Q: What is the target, and what is the starting design?

A: The target is a DUF371 domain-containing protein from Ignisphaera aggregans, and the binder is a nanobody.

Target: MPQQIHVEAYERLTARGHENIRALHRTTFELTKDSDVAIQGDCILGVKLDRAVADLSQEFRSAIKRDTAIVIIVLEVENLSDVVLARGSSRLTLEDHRRVVVRRSRFVGGETLAIESNKAARDIDRRLIEKLRSRDAEILVHIYVLDLGDVSTPTGLEGINLVKKL

Starting design: QVQLQESGGGLVQAGGSLRLSCAASGSGFSSYTMGWYRQAPGKQREFVAISPRSILAAAGSVKGRFTISRDNAKNTVYLQMNSLEPEDTAVYYCNVDYRIVDYWGQGTQVTVSA

The two are predicted to dock like this:
């Protein structure tokens, strides 16, 4: 019997692939509203993004702008998925209108969704990246925010269960 | 195209219960992301519960009160709402995502009176 988990907030983003996606960047990955992949775009996982960090709901912004926020990002392309674990931060501004960036470091720019990620572009499942090398490819991004302040409670366990079900 | 049929809304007194249902057409239902959002007048649509594949996740604000479930044989997602409060008053929307295309129900009004 599946057990329901509780999250502080949830957002879903969509984007498309592109034949020039390389996903080799060692410290970040990015989704962009731009329709093309430039030569410096080796962090890009998706183009024609539907909503950037500035477009996220107020509820989600409140949840992720906390130093205790735990962020789980599930990347889904067709029947493949990959899971990214990261942190929110009270320093997040979520002000950029074109991009979503996830970083391994603690650096925060206006486009930064999450920091201290366990994965950058080069760490994403290469089978998934290969499917993204087509302009017809579709990527679905599920973003769950949990709160570390509930770690001594079922919330921390719920995050583990979510990862196991993926 | 995916067609959605919602049911179960209405007027209820505080402390009462309602069960929302949303049936979806189409094959591959187990791959759908299905869920529930709500929108009160003058507010943004907010997340209530979501089920990508076999995962069941609900907002912390409805913990202990609302339960999402799905029946893949009937292509249906449910929202069991218990211990309803006046602040739960909203239009509740079924959401289905298939191949990154969003489908939304027409919405069903839930009104919780004091």
């Amino acid at each position: 019997m599946p057990q329901q988990i509780h999250v502080e907030a949830y957002e879903r983003l969509t984007a498309r692939g592109h034949e020039n996606i390389r996903a080799l960047h060692r410290t970040t990955f990015e989704l962009t509203k731009d329709s093309d992949v430039a030569i410096q775009g080796d962090c890009i996982l998706g183009v024609k993004l539907d909503r950037a960090v500035a477009d996220l709901s107020q509820e989600f912004r409140s949840a992720i702008k906390r130093d205790t926020a735990i962020v789980i990002i599930v990347l889904e392309v067709e029947n493949l998925s990959d899971v990214v674990l990261a942190r929110g931060s009270s320093r997040l501004t979520l002000e950029d209108h074109r991009r979503v960036v996830v970083r391994r470091s603690r650096f925060v720019g206006g486009e930064t969704l999450a920091i201290e990620s366990n994965k950058a572009a080069r760490d994403i499942d290469r089978r998934l990246i290969e499917k993204l090398r087509s302009r017809d490819a579709e990527i679905l991004v599920h973003i769950y925010v949990l709160d570390l302040g509930d770690v001594s409670t079922p919330t921390g366990l719920e995050g583990i269960n979510l990862v196991k079900k993926l | 195209q995916v067609q959605l049929q919602e049911s179960g809304g209405g007027l209820v007194q505080a402390g009462g219960s309602l069960r929302l249902s949303c049936a979806a057409s189409g094959s591959g239902f187990s791959s759908y992301t299905m869920g529930w959002y709500r929108q009160a007048p003058g507010k943004q649509r907010e997340f209530v519960a979501i089920s990508p594949r076999s995962i069941l996740a609900a907002a912390g604000s409805v913990k202990g009160r609302f339960t999402i479930s799905r029946d893949n044989a009937k292509n249906t997602v449910y929202l069991q709402m218990n211990s309803l409060e006046p602040e739960d008053t909203a239009v509740y929307y079924c959401n289905v995502d298939y191949r990154i295309v969003d489908y939304w129900g027409q919405g069903t009004q839930v009104t919780v009176s004091a």

All structures and binding effects here are computed rather than measured, so they may be mistaken. Numbering runs sequentially along each chain, not by an antibody scheme.

Q: How does the nanobody sit?

A: Its Leu56, Ala58 and Gly60 form backbone hydrogen bonds with Ile5 and Val7 in a target strand. Its Phe47 and Ile50 rest on target Tyr10. In CDR2, Arg53 forms a salt bridge with target Glu76, while CDR3 residues Asn95, Asp97 and Asp102 gather around target Arg12.

Q: The first candidate makes the changes Ala59Met and Asp97Glu. Binder Ala59 grazes target His6 and Val7, and Asp97 forms a salt bridge with Arg12. What happens?

A: It is inferior by the score, so the starting design remains the running best. Glu97 keeps the bridge and reaches target Leu140, while Met59 makes little contact. The contacts do not explain the decline.

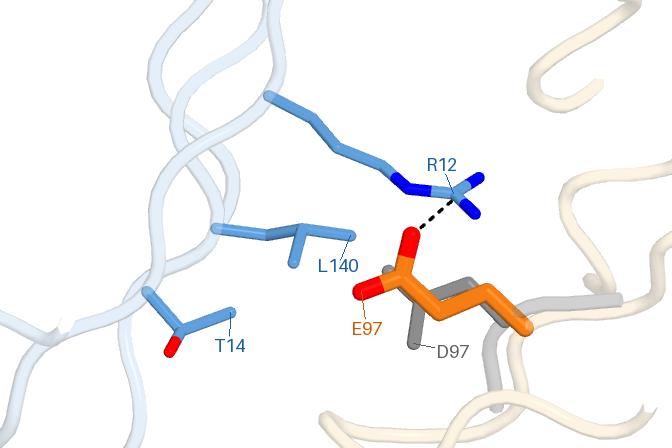
Asp97Glu near Arg12, Thr14 and Leu140, with the old side chain gray, the new one orange and target residues blue. Each close-up shows one of several predicted models, with close polar atoms joined by dashes; only those that persist from model to model count as bonds in the text.

Q: What about Asp97Trp with Ile100Arg? Asp97 pairs with target Arg12, and Ile100 lies against target Thr14, Glu138 and Leu140.

A: The pair is predicted to be harmful. Trp97 covers Arg12, Thr14 and Leu140 without a salt bridge. Arg100 gains one with Glu138 but approaches target Arg16, so bulk or charge repulsion could be responsible.

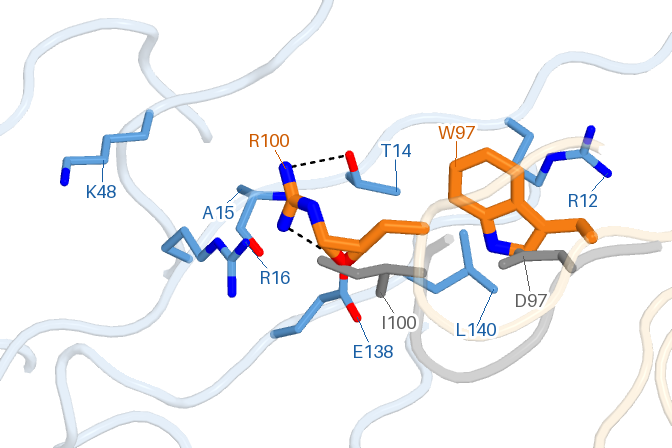
Asp97Trp and Ile100Arg near target Arg12, Thr14, Arg16, Glu138 and Leu140.

Q: And Leu56Gln with Ile100Glu? Leu56 touches target Pro2 and Gln4 and bonds to the Ile5 backbone, while Ile100 covers Thr14, Glu138 and Leu140.

A: These are predicted to destabilize the complex greatly, and no reliable binding arrangement emerges. Both replace hydrophobic side chains with polar ones, and Glu100 might also repel target Glu138.

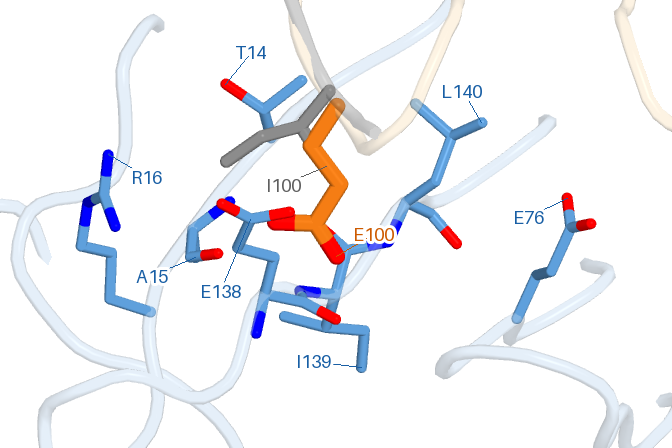
Ile100Glu laid onto the earlier pose, near target Thr14, Arg16, Glu138 and Leu140.

Q: How do Leu56Tyr and Ala57Leu fare? Leu56 meets target Pro2, Gln4 and Ile5, and Ala57 rests on Ile5.

A: The candidate is far inferior by the score, and its placement is uncertain. Larger side chains may crowd the backbone pairing, which needs the chains close together.

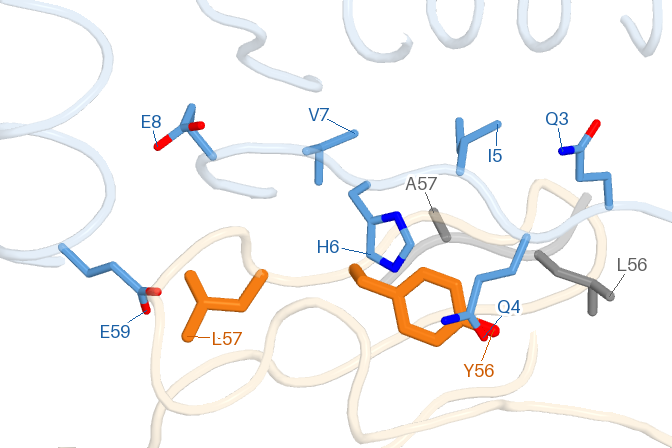
Leu56Tyr and Ala57Leu laid onto the earlier pose, beside target Gln4, Ile5, His6 and Val7.

Q: Next come Ile50Val and Ile55Glu. Ile50 sits on target Tyr10, and Ile55 touches target Leu162, Lys165 and Leu166.

A: Together they are predicted to be very harmful, leaving no dependable pose. Valine offers Tyr10 less surface, and glutamate brings a charge to two leucines. Either could cost hydrophobic packing.

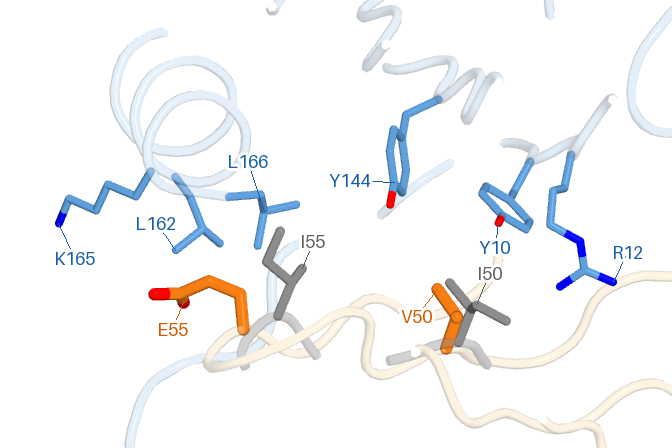
Ile50Val and Ile55Glu with target Tyr10, Leu162, Lys165 and Leu166.

Q: What about Arg53Lys with Ala59Leu? Arg53 bonds to target Glu76 and the Glu78 backbone, while Ala59 only brushes His6 and Val7.

A: Strong destabilization of the complex is predicted, with no trustworthy placement. Lysine preserves the charge, whereas leucine adds bulk beside the backbone pairing, but this candidate alone cannot separate their effects.

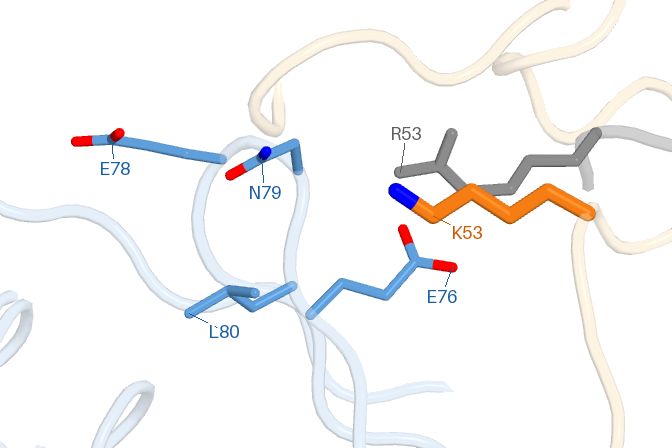
Arg53Lys near target Glu76, Glu78 and Asn79.

Q: And Arg53Lys alone, replacing those same contacts with Glu76 and Glu78?

A: It is predicted to be harmless, with no clear gain, and is not carried forward. Lys53 keeps the Glu76 salt bridge but loses the bond to Glu78. That tolerance points to Leu59, or the combination, as the previous candidate's problem.

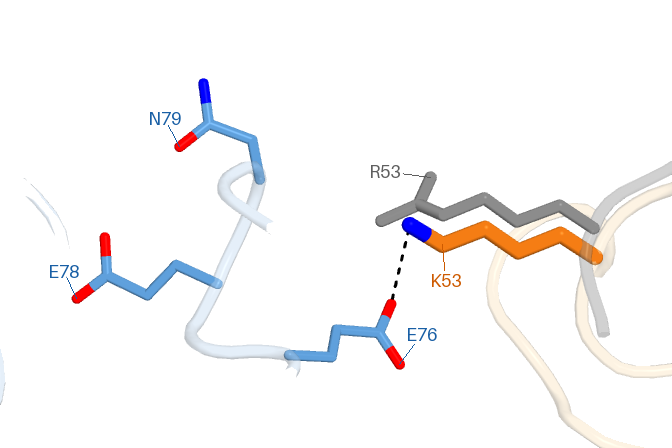
Arg53Lys beside target Glu76, Glu78 and Asn79.

Q: Binder Ser54 makes only glancing contact with target Lys165. What does Ser54Gln do?

A: By the score, it is inferior. Gln54 finds no steady partner, and binder Ile100 loses contact with target Leu140. The longer polar side chain seems to offer nothing, though the distant loss has no evident explanation.

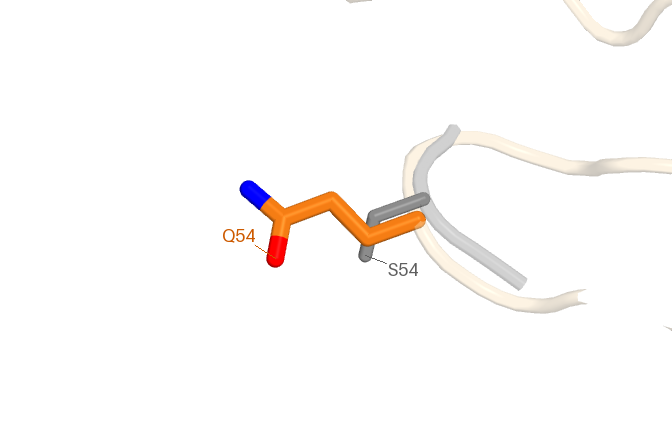
Ser54Gln, with no target residue close enough to be drawn.

Q: What about Asp97Val, at the position that packs and pairs with target Arg12?

A: It is predicted to stabilize the complex greatly and becomes the running best. Val97 gives up the salt bridge and nestles against Arg12 and Leu140. A compact hydrophobic group probably suits leucine and the carbon stem of arginine, while binder Asp102 still supplies an opposite charge. Glu97 and Trp97 also reach Leu140, so that contact alone does not guarantee a gain.

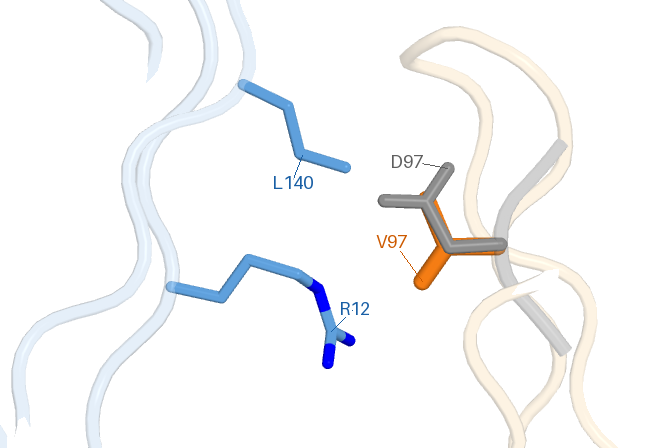
Asp97Val beside target Arg12 and Leu140.

Q: With Val97 in place, how do Arg53Gln and Asp102Glu fare? The old residues form salt bridges with target Glu76 and Arg12, respectively.

A: The score rates this candidate inferior to the running best. Gln53 makes only a hydrogen bond to Glu76, and Glu102 keeps the Arg12 bridge. The lost charge pair or the longer acid could be the cost.

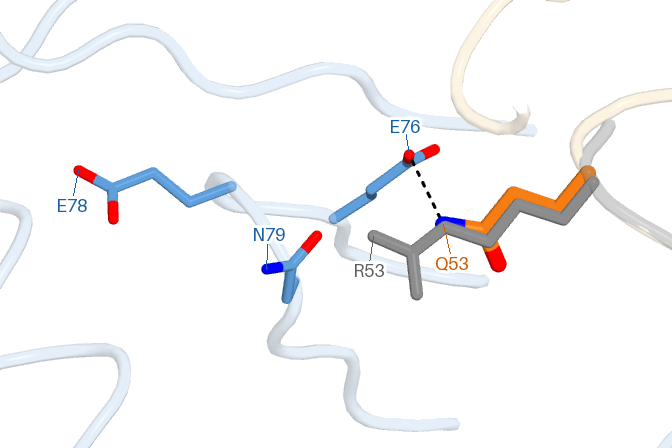
Arg53Gln near target Glu76, Glu78 and Asn79.

Q: And Ser31Leu with Pro52Asp? Ser31 skims target Glu76, and Pro52 rests on target His142.

A: The pair is predicted to be harmless, about level with the running best, and is not kept. Leu31 has no steady contact. Asp52 stays on His142 and hydrogen-bonds to target Tyr144, but sits near negative Glu76, which loses its bridge with binder Arg53. Gains and losses may cancel.

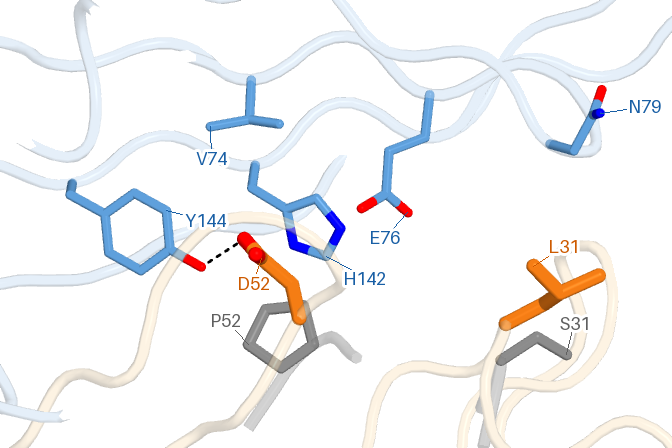
Ser31Leu and Pro52Asp with target Glu76, His142 and Tyr144.

Q: What about Arg53Glu with Val97Ile? Arg53 bonds to target Glu76 and Glu78, and Val97 touches Arg12 and Leu140.

A: This is far inferior by the score. Glu53 faces Glu76 with the same charge, so attraction probably turns to repulsion. Ile97 keeps valine's partners, but binder Asn95 loses its hydrogen bond to Arg12, so the extra bulk may matter too.

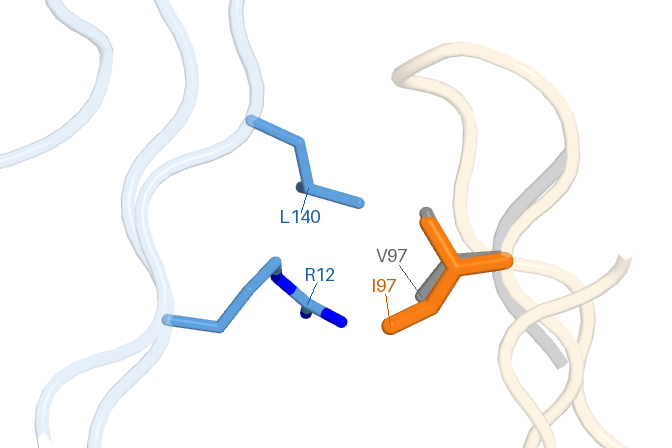
Val97Ile beside target Arg12 and Leu140.

Q: Next are Thr33Ile and Arg53Lys. Thr33, in CDR1, lies against target His142, and Arg53 pairs with Glu76.

A: The combination is predicted to be very harmful, and the pose becomes unreliable. Since Lys53 is tolerated alone in the starting design, suspicion falls on Ile33, which is larger than threonine and lacks its hydroxyl.

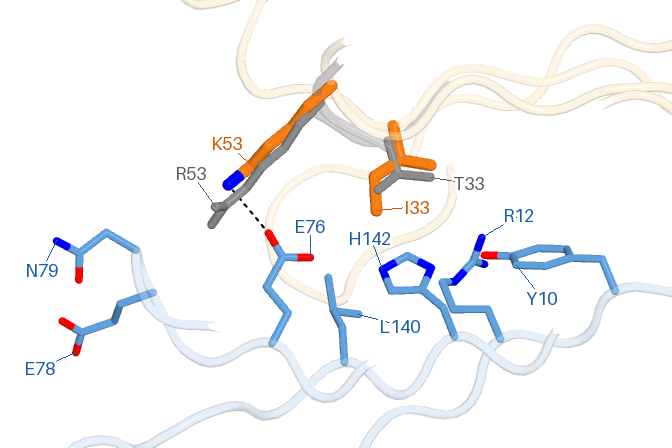
Thr33Ile and Arg53Lys near target Glu76, Glu78 and His142.

Q: What if Pro52Asp comes with Arg53Gln? Pro52 touches target His142, and Arg53 bonds to Glu76 and the Glu78 backbone.

A: This candidate is superior by the score and becomes the running best, with Val97 retained. Asp52 hydrogen-bonds to Tyr144. Gln53 keeps the Glu78 bond and lies along target Glu76, Asn79 and Ser81. Binder Tyr32 also reaches Glu78 and Asn79, and Thr33 bonds to Glu76. Neither change brings a gain with its earlier partner, so they may work together to reseat the loop.

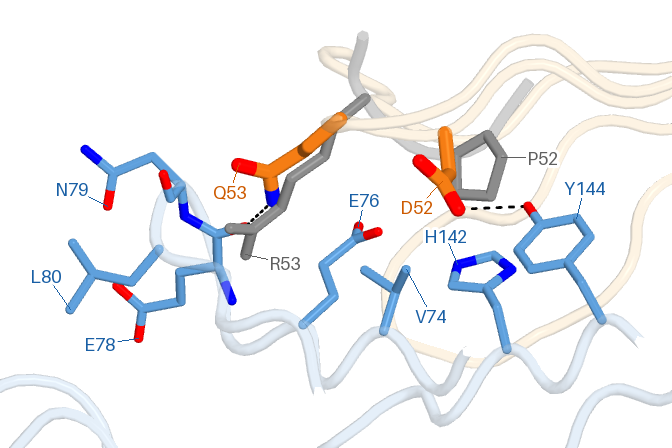
Pro52Asp and Arg53Gln with the old binder laid onto the new pose, near target Glu76, Glu78, Asn79, His142 and Tyr144.

Q: Binder Asp102 forms a salt bridge with target Arg12. How does Asp102Trp fare?

A: It is predicted to destabilize the complex severely, with no convincing pose. With valine at 97, this change removes the remaining acidic partner of Arg12. That loss, perhaps with the ring's bulk, is the likely cause.

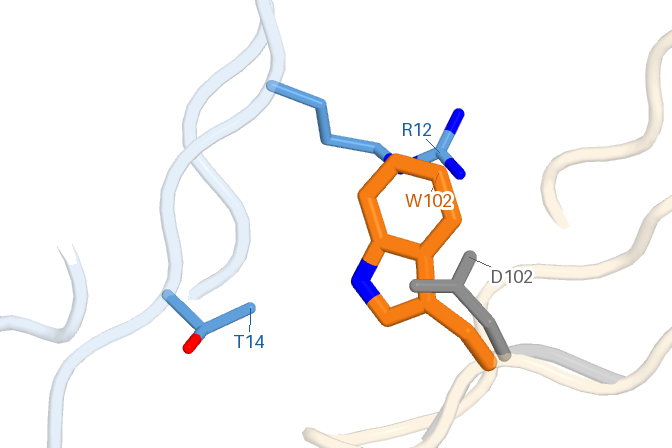
Asp102Trp laid onto the earlier pose, near target Arg12 and Thr14.

Q: And Phe29Leu with Ser54Val? Phe29 has no steady target contact, while Ser54 now touches target Val74 and hydrogen-bonds to Ser81.

A: The pair is predicted to be helpful, and both enter the running best. Val54 trades the hydrogen bond for packing against target Val74, Val83 and Leu166. Filling that hydrophobic patch is a plausible reason, though Leu29, still without a steady partner, could contribute indirectly.

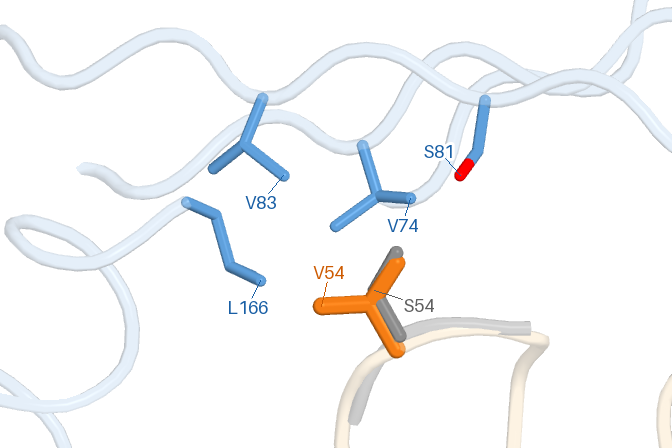
Ser54Val among target Val74, Ser81, Val83 and Leu166.

Q: Binder Ile50 now rests on target Tyr10 and Tyr144. What does Ile50Glu do?

A: The result is far inferior by the score, and the binder has no reliable placement. A charge against two aromatic rings probably sacrifices packing and is costly to shield from water.

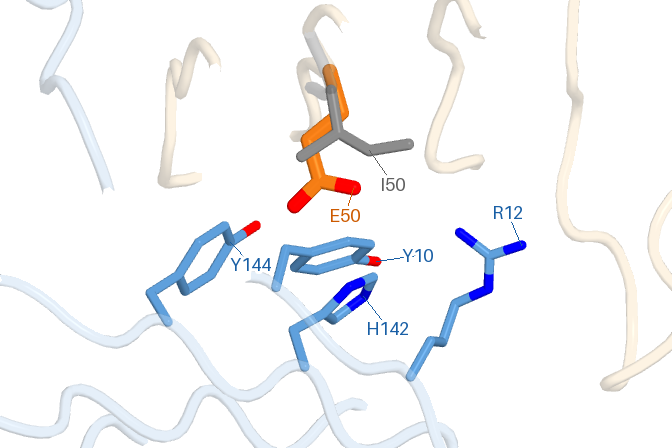
Ile50Glu laid onto the earlier pose, near target Tyr10 and Tyr144.

Q: What about Asp52Tyr with Val54Phe? Asp52 touches target Val74 and His142 and bonds to Tyr144, while Val54 meets Val74, Val83 and Leu166.

A: Great harm is predicted. Tyr52 bonds to Glu76 instead of Tyr144, and Phe54 shifts to target Leu162, Lys165 and Leu166. Binder Thr33 loses a hydrogen bond to His142, and Ile50 loses Tyr144. Two large rings seem to displace the loop despite making new contacts.

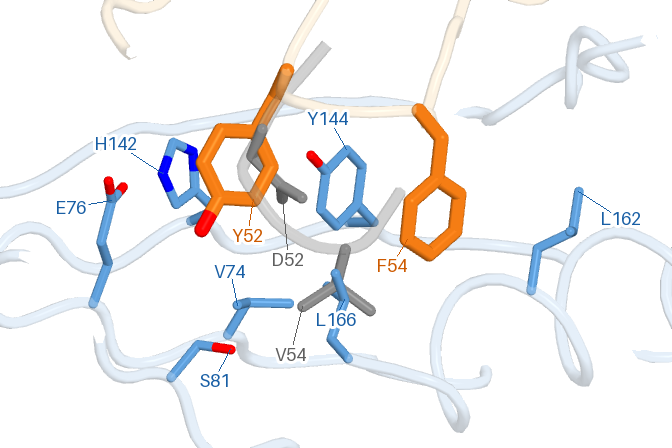
Asp52Tyr and Val54Phe near target Val74, Glu76, His142, Tyr144, Leu162 and Leu166.

Q: Which design is best overall?

A: The one carrying Phe29Leu, Pro52Asp, Arg53Gln, Ser54Val and Asp97Val. It is far superior to the start by the score, and its interface is predicted with confidence.

Final design: QVQLQESGGGLVQAGGSLRLSCAASGSGLSSYTMGWYRQAPGKQREFVAISDQVILAAAGSVKGRFTISRDNAKNTVYLQMNSLEPEDTAVYYCNVVYRIVDYWGQGTQVTVSA

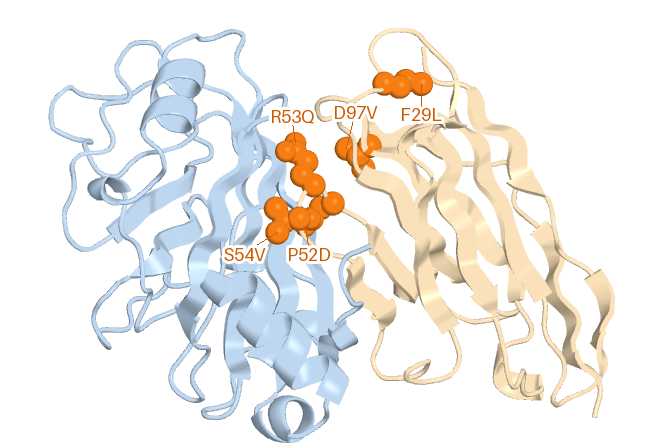
The whole final complex, with the target pale blue, the binder pale orange and side chains that differ from the start as orange spheres.

Q: What does this target want from a binder?

A: The predictions favor keeping the backbone pairing of binder residues 56, 58 and 60 with target Ile5 and Val7. They favor compact hydrophobic side chains: Val97 against target Arg12 and Leu140, Ile50 on Tyr10 and Tyr144, and probably Val54 against Val74, Val83 and Leu166. Polar contacts matter too, with binder Asp102 and Asn95 holding target Arg12, Thr33 at His142, and Asp52 and Gln53 together spanning Tyr144 and the region around Glu76.

They disfavor an acid at binder position 50 and tryptophan in place of Asp102. Less certainly, because these changes come in pairs, they warn against acids at 53, 55 and 100, large rings at 52, 54 and 97, and added bulk at 33, 56, 57 and 59.